Scientist: The target is a putative toxin-antitoxin system toxin component of the PIN family, from Bacteria: MNTAAAEKTPIIVLDTNVLVAGLCRREHSPSYRILKNIQTGRVPLALTQKLFLEYEAVLTRNRVLKLIDATSDEVQMILNALVVIARESEVHYLWRPNLRDESDNFVLETAVASGALIVTKNIRDFSSSELQFPELVISTPQQFGDLYL
The starting binder, a minibinder of 92 residues and the first reference: MRRRRRRRFRRDRLFDIRFRSIFKKDFQLMERSIKRYADSGDDGGLRIFEFYLEFYDFAISMIKDPYYLKEFLSFLSKLESLLSRAKKLAKK

Co-folded model of the target and the binder:
Amino acid sequence: MNTAAAEKTPIIVLDTNVLVAGLCRREHSPSYRILKNIQTGRVPLALTQKLFLEYEAVLTRNRVLKLIDATSDEVQMILNALVVIARESEVHYLWRPNLRDESDNFVLETAVASGALIVTKNIRDFSSSELQFPELVISTPQQFGDLYL
Amino acid sequence: MRRRRRRRFRRDRLFDIRFRSIFKKDFQLMERSIKRYADSGDDGGLRIFEFYLEFYDFAISMIKDPYYLKEFLSFLSKLESLLSRAKKLAKK
């Protein structure tokens, strides 16, 4: 009788667009699959204060509320739940963001501070960061789900 | 490393701010959404609440302070009662 060794589930940070896609709650969405495993504690989630504020700012935009079919108050309830279960880190060192999207910089800062794997729909947005932080691991939601879930 | 008599600065600021909100604001919002479903059949908010409730089982294991845990369990009990009543009313 043979059992393959399971990959340990690393602590992750979600790119904001992965969180948005997960909150759309589509049955076959890999982003939603990851979010469900965060809810149960199978996948540990990293947060910093700056990244959390970015999530709040994005998720409460009217266009995003319509996309995820939620009210602003319902988003706040979900954010409250994430705070309870997440592993919050502080950024000890301030370094200059070098990514084009400010949201990506908050994700990168959190990943470096927490030693977290970045889950993003567009790996290219973080490609220059791999040179600066060689230990940084970046995956799409599909890749992460296939390997760990 | 943490002592009962001495308070260390290193606290989870997001947790402190947001956890207090859960008991008052979030409960009131859940109550309104459950009542809307019972009154009109609009179940859009219930899927968000079911998604939100999946966090609670894990959240219990993450709350180490007995005072906060007691408050959280009380909140969950009230929420469960509200959902049970709403499902019963909607089945009519």

Colleague: Computed interface scores, not measured affinities, decide every outcome we discuss, and the structures are computed too.

Scientist: The first trial is Asp26→Met. Asp26 sits in the binder's helix 2, where it touches the target's Met77 and hydrogen-bonds to the target's Asn80. What would you expect the mutation to do to the predicted strength of binding, if anything?

Colleague: Probably weaken it, and by a large margin. The reference stays as it is. The model gives no trustworthy placement for Met26, so there are no new contacts to read. The likely reason is that methionine can't replace aspartate's hydrogen bond to Asn80.

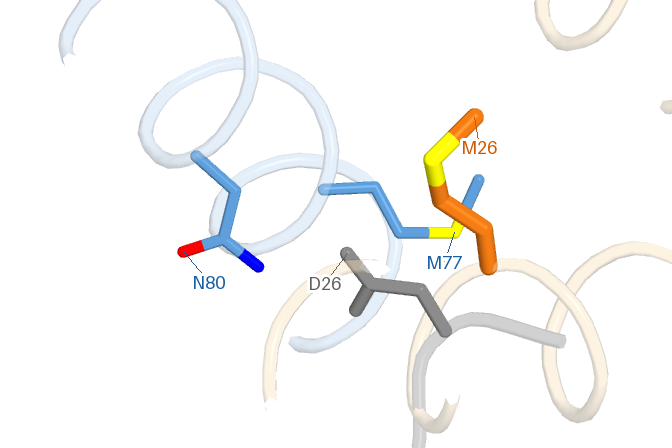
Asp26→Met with the target's Met77 and Asn80; the old side chain is gray, the new one orange and the target's residues blue. Each close-up shows one of several predicted models, with close polar atoms joined by dashes; the description keeps to bonds found in a majority of the models.

Scientist: Next is Phe55→Gln/Ala59→Asn, both in the binder's helix 3. Phe55 lies against the target's Gln39, Ala81, Leu82 and Ile85, while Ala59 only grazes Val84 and Ile85. Is this variant predicted to bind more tightly than the reference?

Colleague: No, it is predicted to bind far less tightly, so the reference is unchanged. Neither new residue is placed reliably. Both mutations put a polar amide near mostly greasy target residues, which probably hurts, but the pair can't tell us which one matters more.

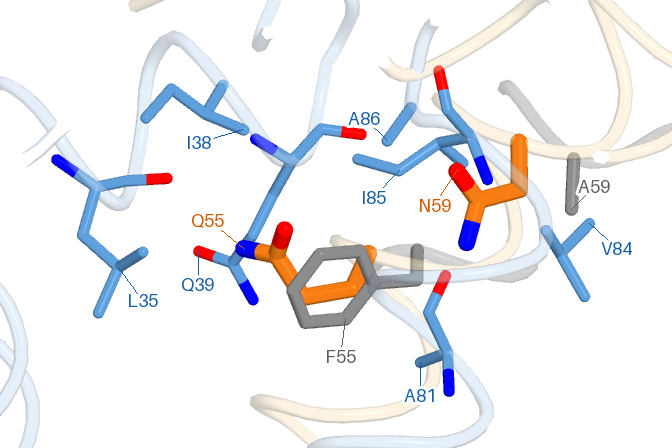
Phe55→Gln/Ala59→Asn with the target's Leu35, Ile38, Gln39, Ala81, Val84, Ile85 and Ala86.

Scientist: What does Met30→Phe do to predicted binding? Met30 is in the binder's helix 2 and rests on the target's Met77.

Colleague: It is predicted to weaken binding severely, and the reference stands. There is no dependable pose for Phe30. Both side chains are greasy, so polarity isn't the issue. The stiffer, bulkier ring may not fit, but no contacts are available to confirm that.

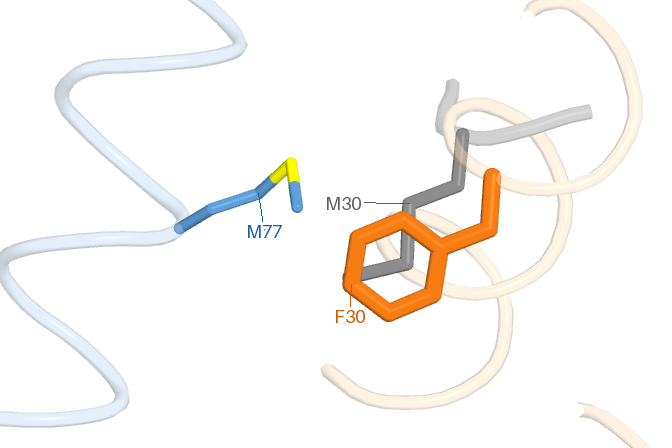
Met30→Phe with the target's Met77.

Scientist: True or false: Phe49→Gly/Phe58→Gln is predicted to make a weaker binder. Both residues are in the binder's helix 3. Phe49 touches the target's Met77, and Phe58 covers Gln39, Thr40, Gly41 and Ile85.

Colleague: True, it is predicted to become much weaker, and the reference holds. Neither replacement can be placed with confidence. Together they remove two aromatic rings, and that loss of greasy surface is the probable cause. How the damage divides between them is unknown.

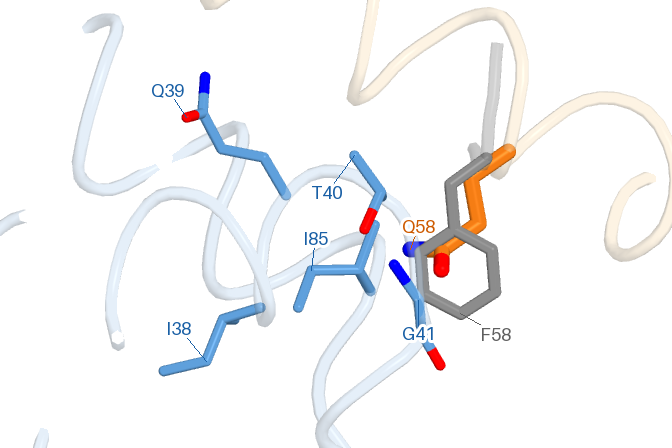
Phe58→Gln with the target's Ile38, Gln39, Thr40, Gly41 and Ile85.

Scientist: Take Leu14→Glu, near the start of the binder's helix 2. Leu14 touches the target's Gln49, Phe52, Val83 and Glu88. What would you expect of the predicted binding strength?

Colleague: Probably a plain weakening, so the reference remains. Glu14 keeps no steady contact with the target. Binder residue Arg18 also loses Phe52 and its hydrogen bond to Asn80, although Arg36 gains a salt bridge with the target's Glu74. A negative charge probably suits neither the greasy Phe52 and Val83 nor the like-charged Glu88.

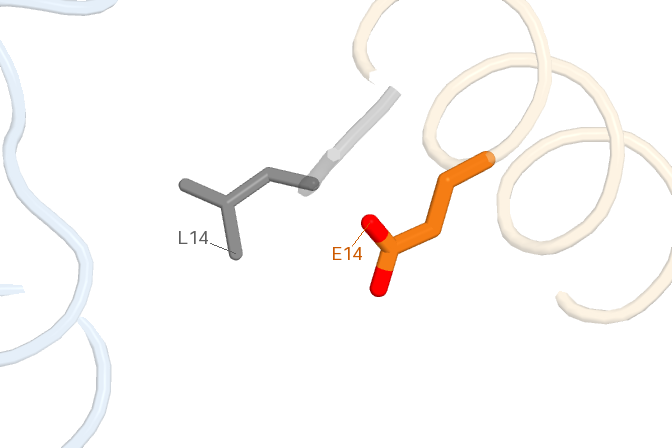
Leu14→Glu, with the old binder laid onto the new pose; no target residue is close enough to be drawn.

Scientist: Now Leu29→Ala/Arg47→Ser. Leu29, in the binder's helix 2, touches the target's Asp73 and Met77. Arg47, in helix 3, makes only slight contact with Asp69. Is the variant predicted to bind more tightly than the reference?

Colleague: Yes, it is predicted to bind more tightly, and it becomes the new reference. Ala29 keeps Asp73 but gives up Met77, and Ser47 hydrogen-bonds to the target's Arg25. Nearby, binder residue Arg32 forms a salt bridge with Asp73, and Ser33 hydrogen-bonds to Glu74. Those polar contacts may explain the gain, but the two mutations can't be credited separately.

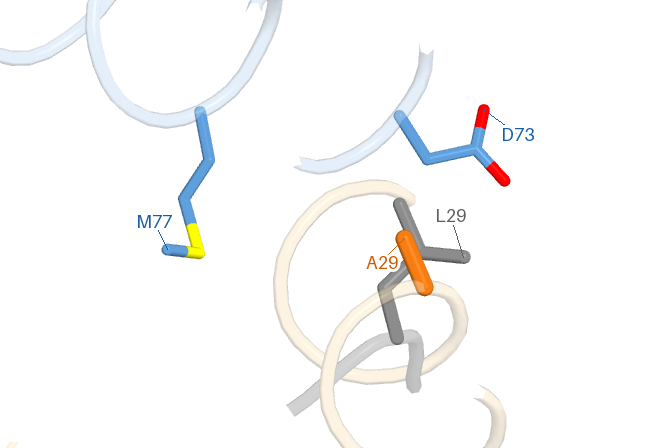
Leu29→Ala with the target's Asp73 and Met77.

Scientist: What does Arg11→His/Glu54→Leu do to predicted binding? Arg11, in the loop before the binder's helix 2, lightly touches the target's Glu88. Glu54, in helix 3, lightly touches Gln39.

Colleague: It is predicted to weaken binding greatly, so the reference is kept. His11 has no steady contact, and Leu54 still only brushes Gln39. Binder residue Ser33 loses its packing against Glu74, and Asp42 now sits near the target's like-charged Asp69. These changes look small for so large a drop, so the contacts don't fully explain it.

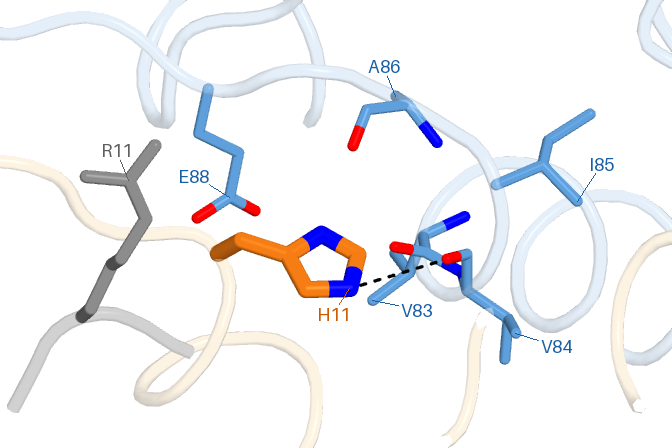
Arg11→His, with the old binder laid onto the new pose, and the target's Val83, Val84, Ile85, Ala86 and Glu88.

Scientist: True or false: Ala29→Tyr/Phe55→Leu is predicted to make a weaker binder. In the reference, the binder's Ala29 touches the target's Asp73, and Phe55 still covers Gln39, Ala81, Leu82 and Ile85.

Colleague: True, much weaker, by prediction, and the reference stays. Tyr29 reaches both Asp73 and Met77. Leu55 holds Gln39, Ala81 and Ile85 but loses Leu82. Leucine is greasy but has no ring, so it may fill this spot less well. Since Tyr29 came with it, that remains a guess.

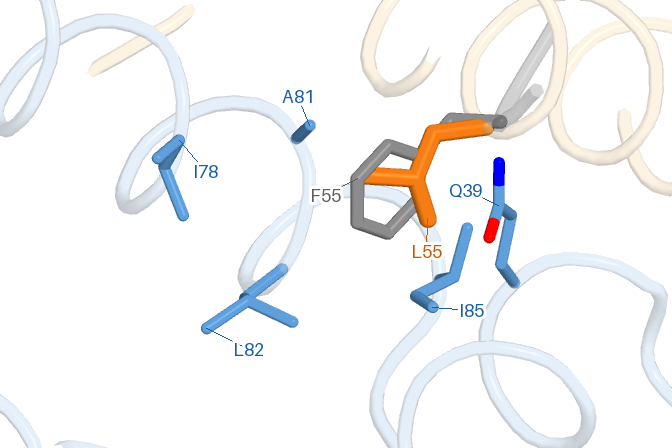
Phe55→Leu with the target's Gln39, Ile78, Ala81, Leu82 and Ile85.

Scientist: Then Phe55→Glu alone, with the same Phe55 contacts at stake. What would you expect it to do to predicted binding?

Colleague: Probably weaken it drastically; the reference doesn't change. Glu55 has no reliable placement. Here nothing else is altered, so the predicted loss belongs to this position. A charge facing Ala81, Leu82 and Ile85 is the likely problem.

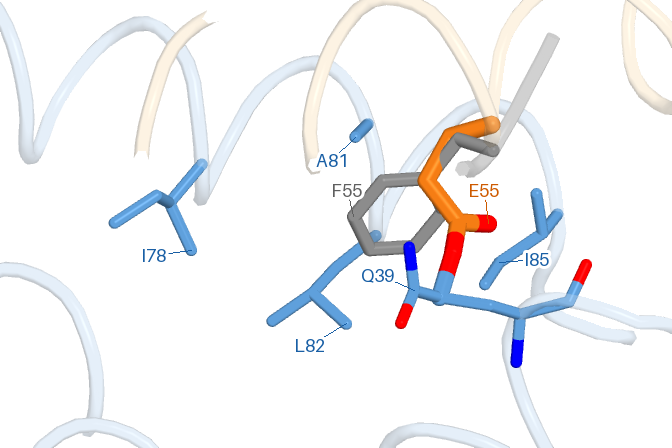
Phe55→Glu with the target's Gln39, Ile78, Ala81, Leu82 and Ile85.

Scientist: Phe51→Val is next, also in the binder's helix 3. Phe51 touches the target's Leu23, Arg25, Tyr32, Leu35, Gln39 and Ile78, and its backbone hydrogen-bonds to Gln39. Is the variant predicted to bind more tightly than the reference?

Colleague: No, it is predicted to bind far less tightly, and the reference survives. No pose for Val51 can be trusted. Valine is greasy too, so size is the likelier reason: it is probably too small to replace a ring that meets six target residues.

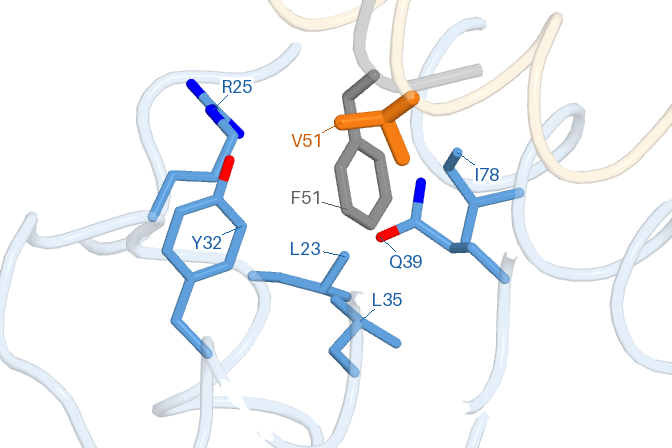
Phe51→Val with the target's Leu23, Arg25, Tyr32, Leu35, Gln39 and Ile78.

Scientist: What does Ser33→Arg/Arg36→Gln do to predicted binding? Both sit in the binder's helix 2. Ser33 touches and hydrogen-bonds to the target's Glu74, and Arg36 lightly touches Thr71.

Colleague: It is predicted to weaken binding, and the reference stays put. Arg33 does form a salt bridge with Glu74 and touches Thr71, while Gln36 has no steady contact. But binder residue Arg32 loses its salt bridge with Asp73, and Leu14 loses Gln49 and a backbone hydrogen bond to Glu88. The new salt bridge probably doesn't repay those losses.

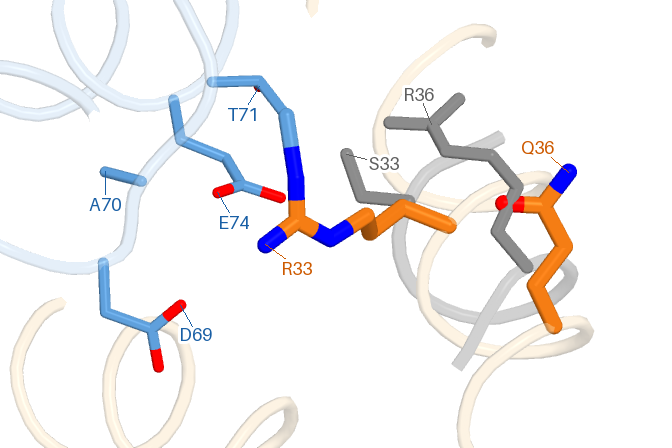
Ser33→Arg/Arg36→Gln with the target's Asp69, Ala70, Thr71 and Glu74.

Scientist: True or false: Arg11→Glu/Ile22→Val is predicted to make a weaker binder. Arg11 lightly touches the target's Glu88, and Ile22, in the binder's helix 2, rests on Asn80.

Colleague: False; its predicted binding barely shifts, and the reference is retained. Val22 still rests on Asn80, as expected from a similar greasy side chain. Glu11 makes no steady contact, so little seems to hang on Arg11 in this pose.

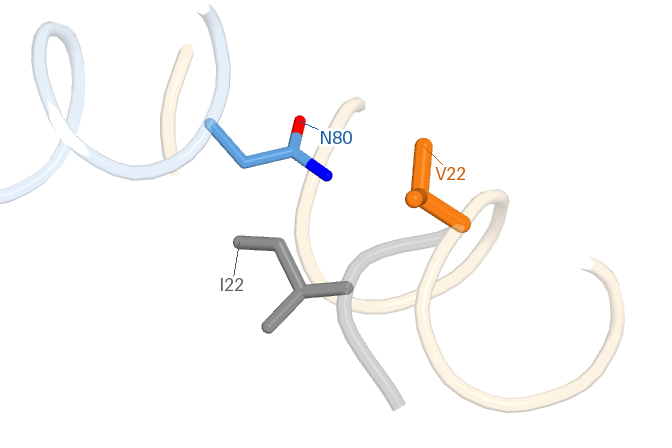
Ile22→Val, with the old binder laid onto the new pose, and the target's Asn80.

Scientist: Consider Arg5→Phe, in the binder's helix 1. Arg5 has no steady contact with the target. What would you expect the mutation to do to predicted binding, if anything?

Colleague: Probably strengthen it, so this variant becomes the reference. Phe5 makes no steady contact either, and the contacts leave the predicted gain unexplained.

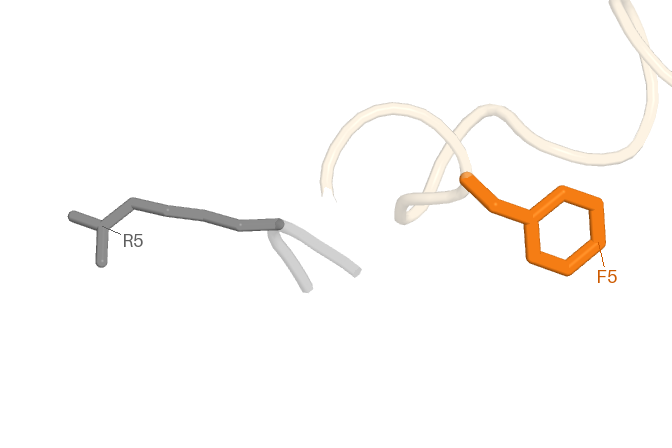
Arg5→Phe, with the old binder laid onto the new pose; no target residue is close enough to be drawn.

Scientist: Is Ala29→Leu/Phe58→Tyr predicted to bind more tightly than the reference? The binder's Ala29 touches the target's Asp73, and Phe58 covers Gln39, Thr40, Gly41 and Ile85.

Colleague: No, it is predicted to bind less tightly, and the reference carries on. Leu29 and Tyr58 keep all of those contacts. The losses are elsewhere in the binder's helix 2: Leu14 leaves Gln49 and Phe52, and Phe15 leaves Val84. Why that happens isn't clear from the contacts.

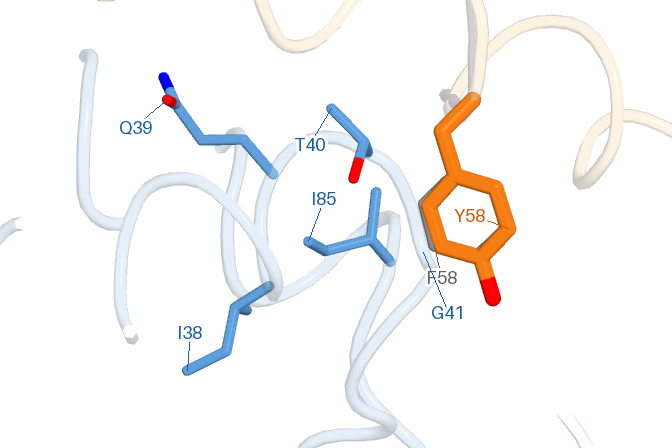
Phe58→Tyr with the target's Ile38, Gln39, Thr40, Gly41 and Ile85.

Scientist: What does Arg7→Gln/Tyr52→Ile do to predicted binding? Arg7, in the binder's helix 1, has no steady contact. Tyr52, in helix 3, touches the target's Met77, Ile78 and Ala81.

Colleague: It is predicted to strengthen binding, and the variant becomes the reference. The binder shifts on the target. Ile52 touches Glu74, Met77 and Ile78, while Gln7 stays clear. Helix 1 now takes part: Arg8 meets Phe52, and Phe9 meets Val83 and Glu88. Leu14 and Arg18 let go of Phe52. The added helix 1 contacts may account for the gain, but neither mutation can claim it alone.

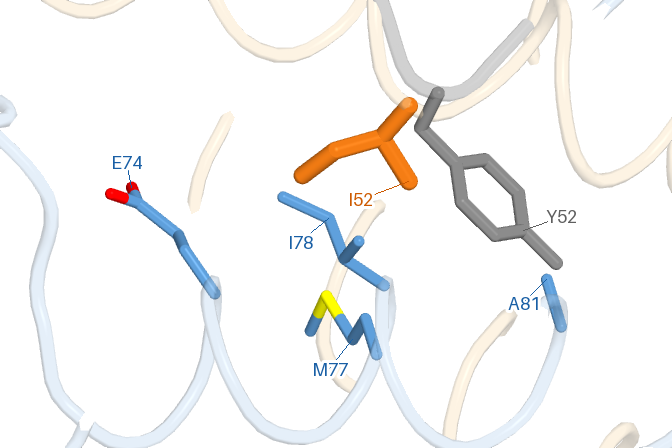
Tyr52→Ile with the target's Glu74, Met77, Ile78 and Ala81.

Scientist: True or false: Asp26→Asn is predicted to make a weaker binder. Asp26 still touches the target's Met77 and hydrogen-bonds to Asn80.

Colleague: True, much weaker, by prediction, so the reference stays. Asn26 keeps Met77 but not the hydrogen bond. The pose shifts again: Arg8 loses Phe52, Phe9 loses Val83, and Arg11 loses a hydrogen bond to the backbone of Ala86. Losing aspartate's charge and its bond to Asn80 probably matters, as it may have with methionine.

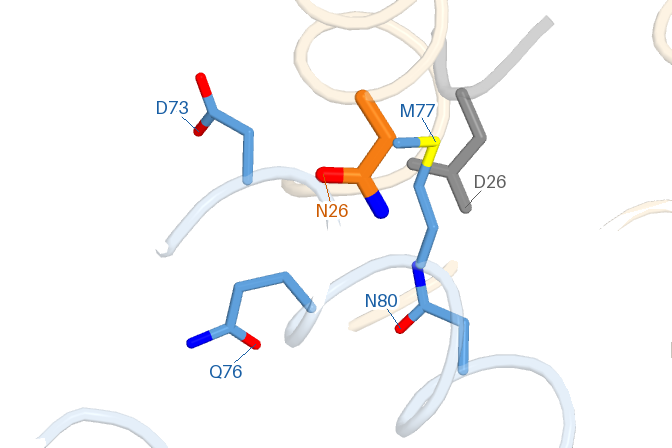
Asp26→Asn with the target's Asp73, Gln76, Met77 and Asn80.

Scientist: So which design is best overall, by prediction?

Colleague: The Arg7→Gln/Tyr52→Ile variant, which also carries Leu29→Ala/Arg47→Ser and Arg5→Phe. It is predicted to bind far more tightly than the start.
The final binder: MRRRFRQRFRRDRLFDIRFRSIFKKDFQAMERSIKRYADSGDDGGLSIFEFILEFYDFAISMIKDPYYLKEFLSFLSKLESLLSRAKKLAKK

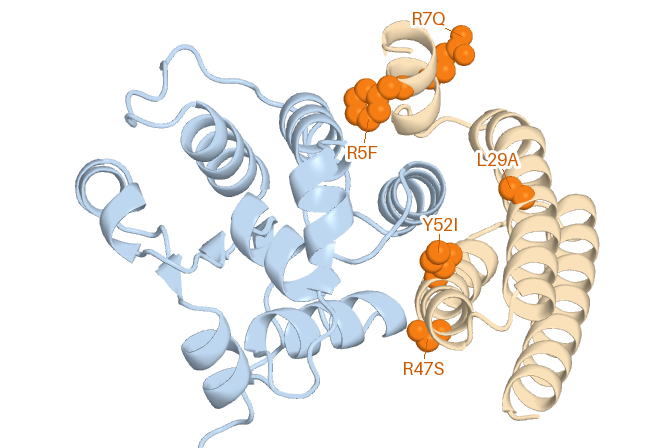
The whole final complex, with the target pale blue, the binder pale orange and the side chains that differ from the start as orange spheres.

Scientist: What does this target want from a binder?

Colleague: The predictions favor a greasy, aromatic core on helix 3. Phe51 and Phe55 carry most of it, against the target's Leu35, Gln39, Ile78, Ala81, Leu82 and Ile85. Valine at 51 and glutamate at 55 are each predicted to do badly alone; glutamine and leucine at 55 do badly in company. Phe58 probably belongs to this core, though its replacements were always paired.

On helix 2, keep Asp26 for Asn80 and Met30 for Met77. Position 29 seems to prefer a small residue, since alanine came with a predicted gain and tyrosine and leucine with losses, but always beside another mutation. Isoleucine at 52 looks acceptable, with the same caution.

Helix 1 is worth using. In the final model Phe5 touches Gln49, Phe9 meets Val83 and Glu88, and Arg11, in the loop that follows, forms a salt bridge with Glu88, though Arg11 wasn't varied in that pose.

Avoid charges or amides in the greasy core, and a negative charge at 14. And don't count on one added salt bridge to pay for contacts lost elsewhere.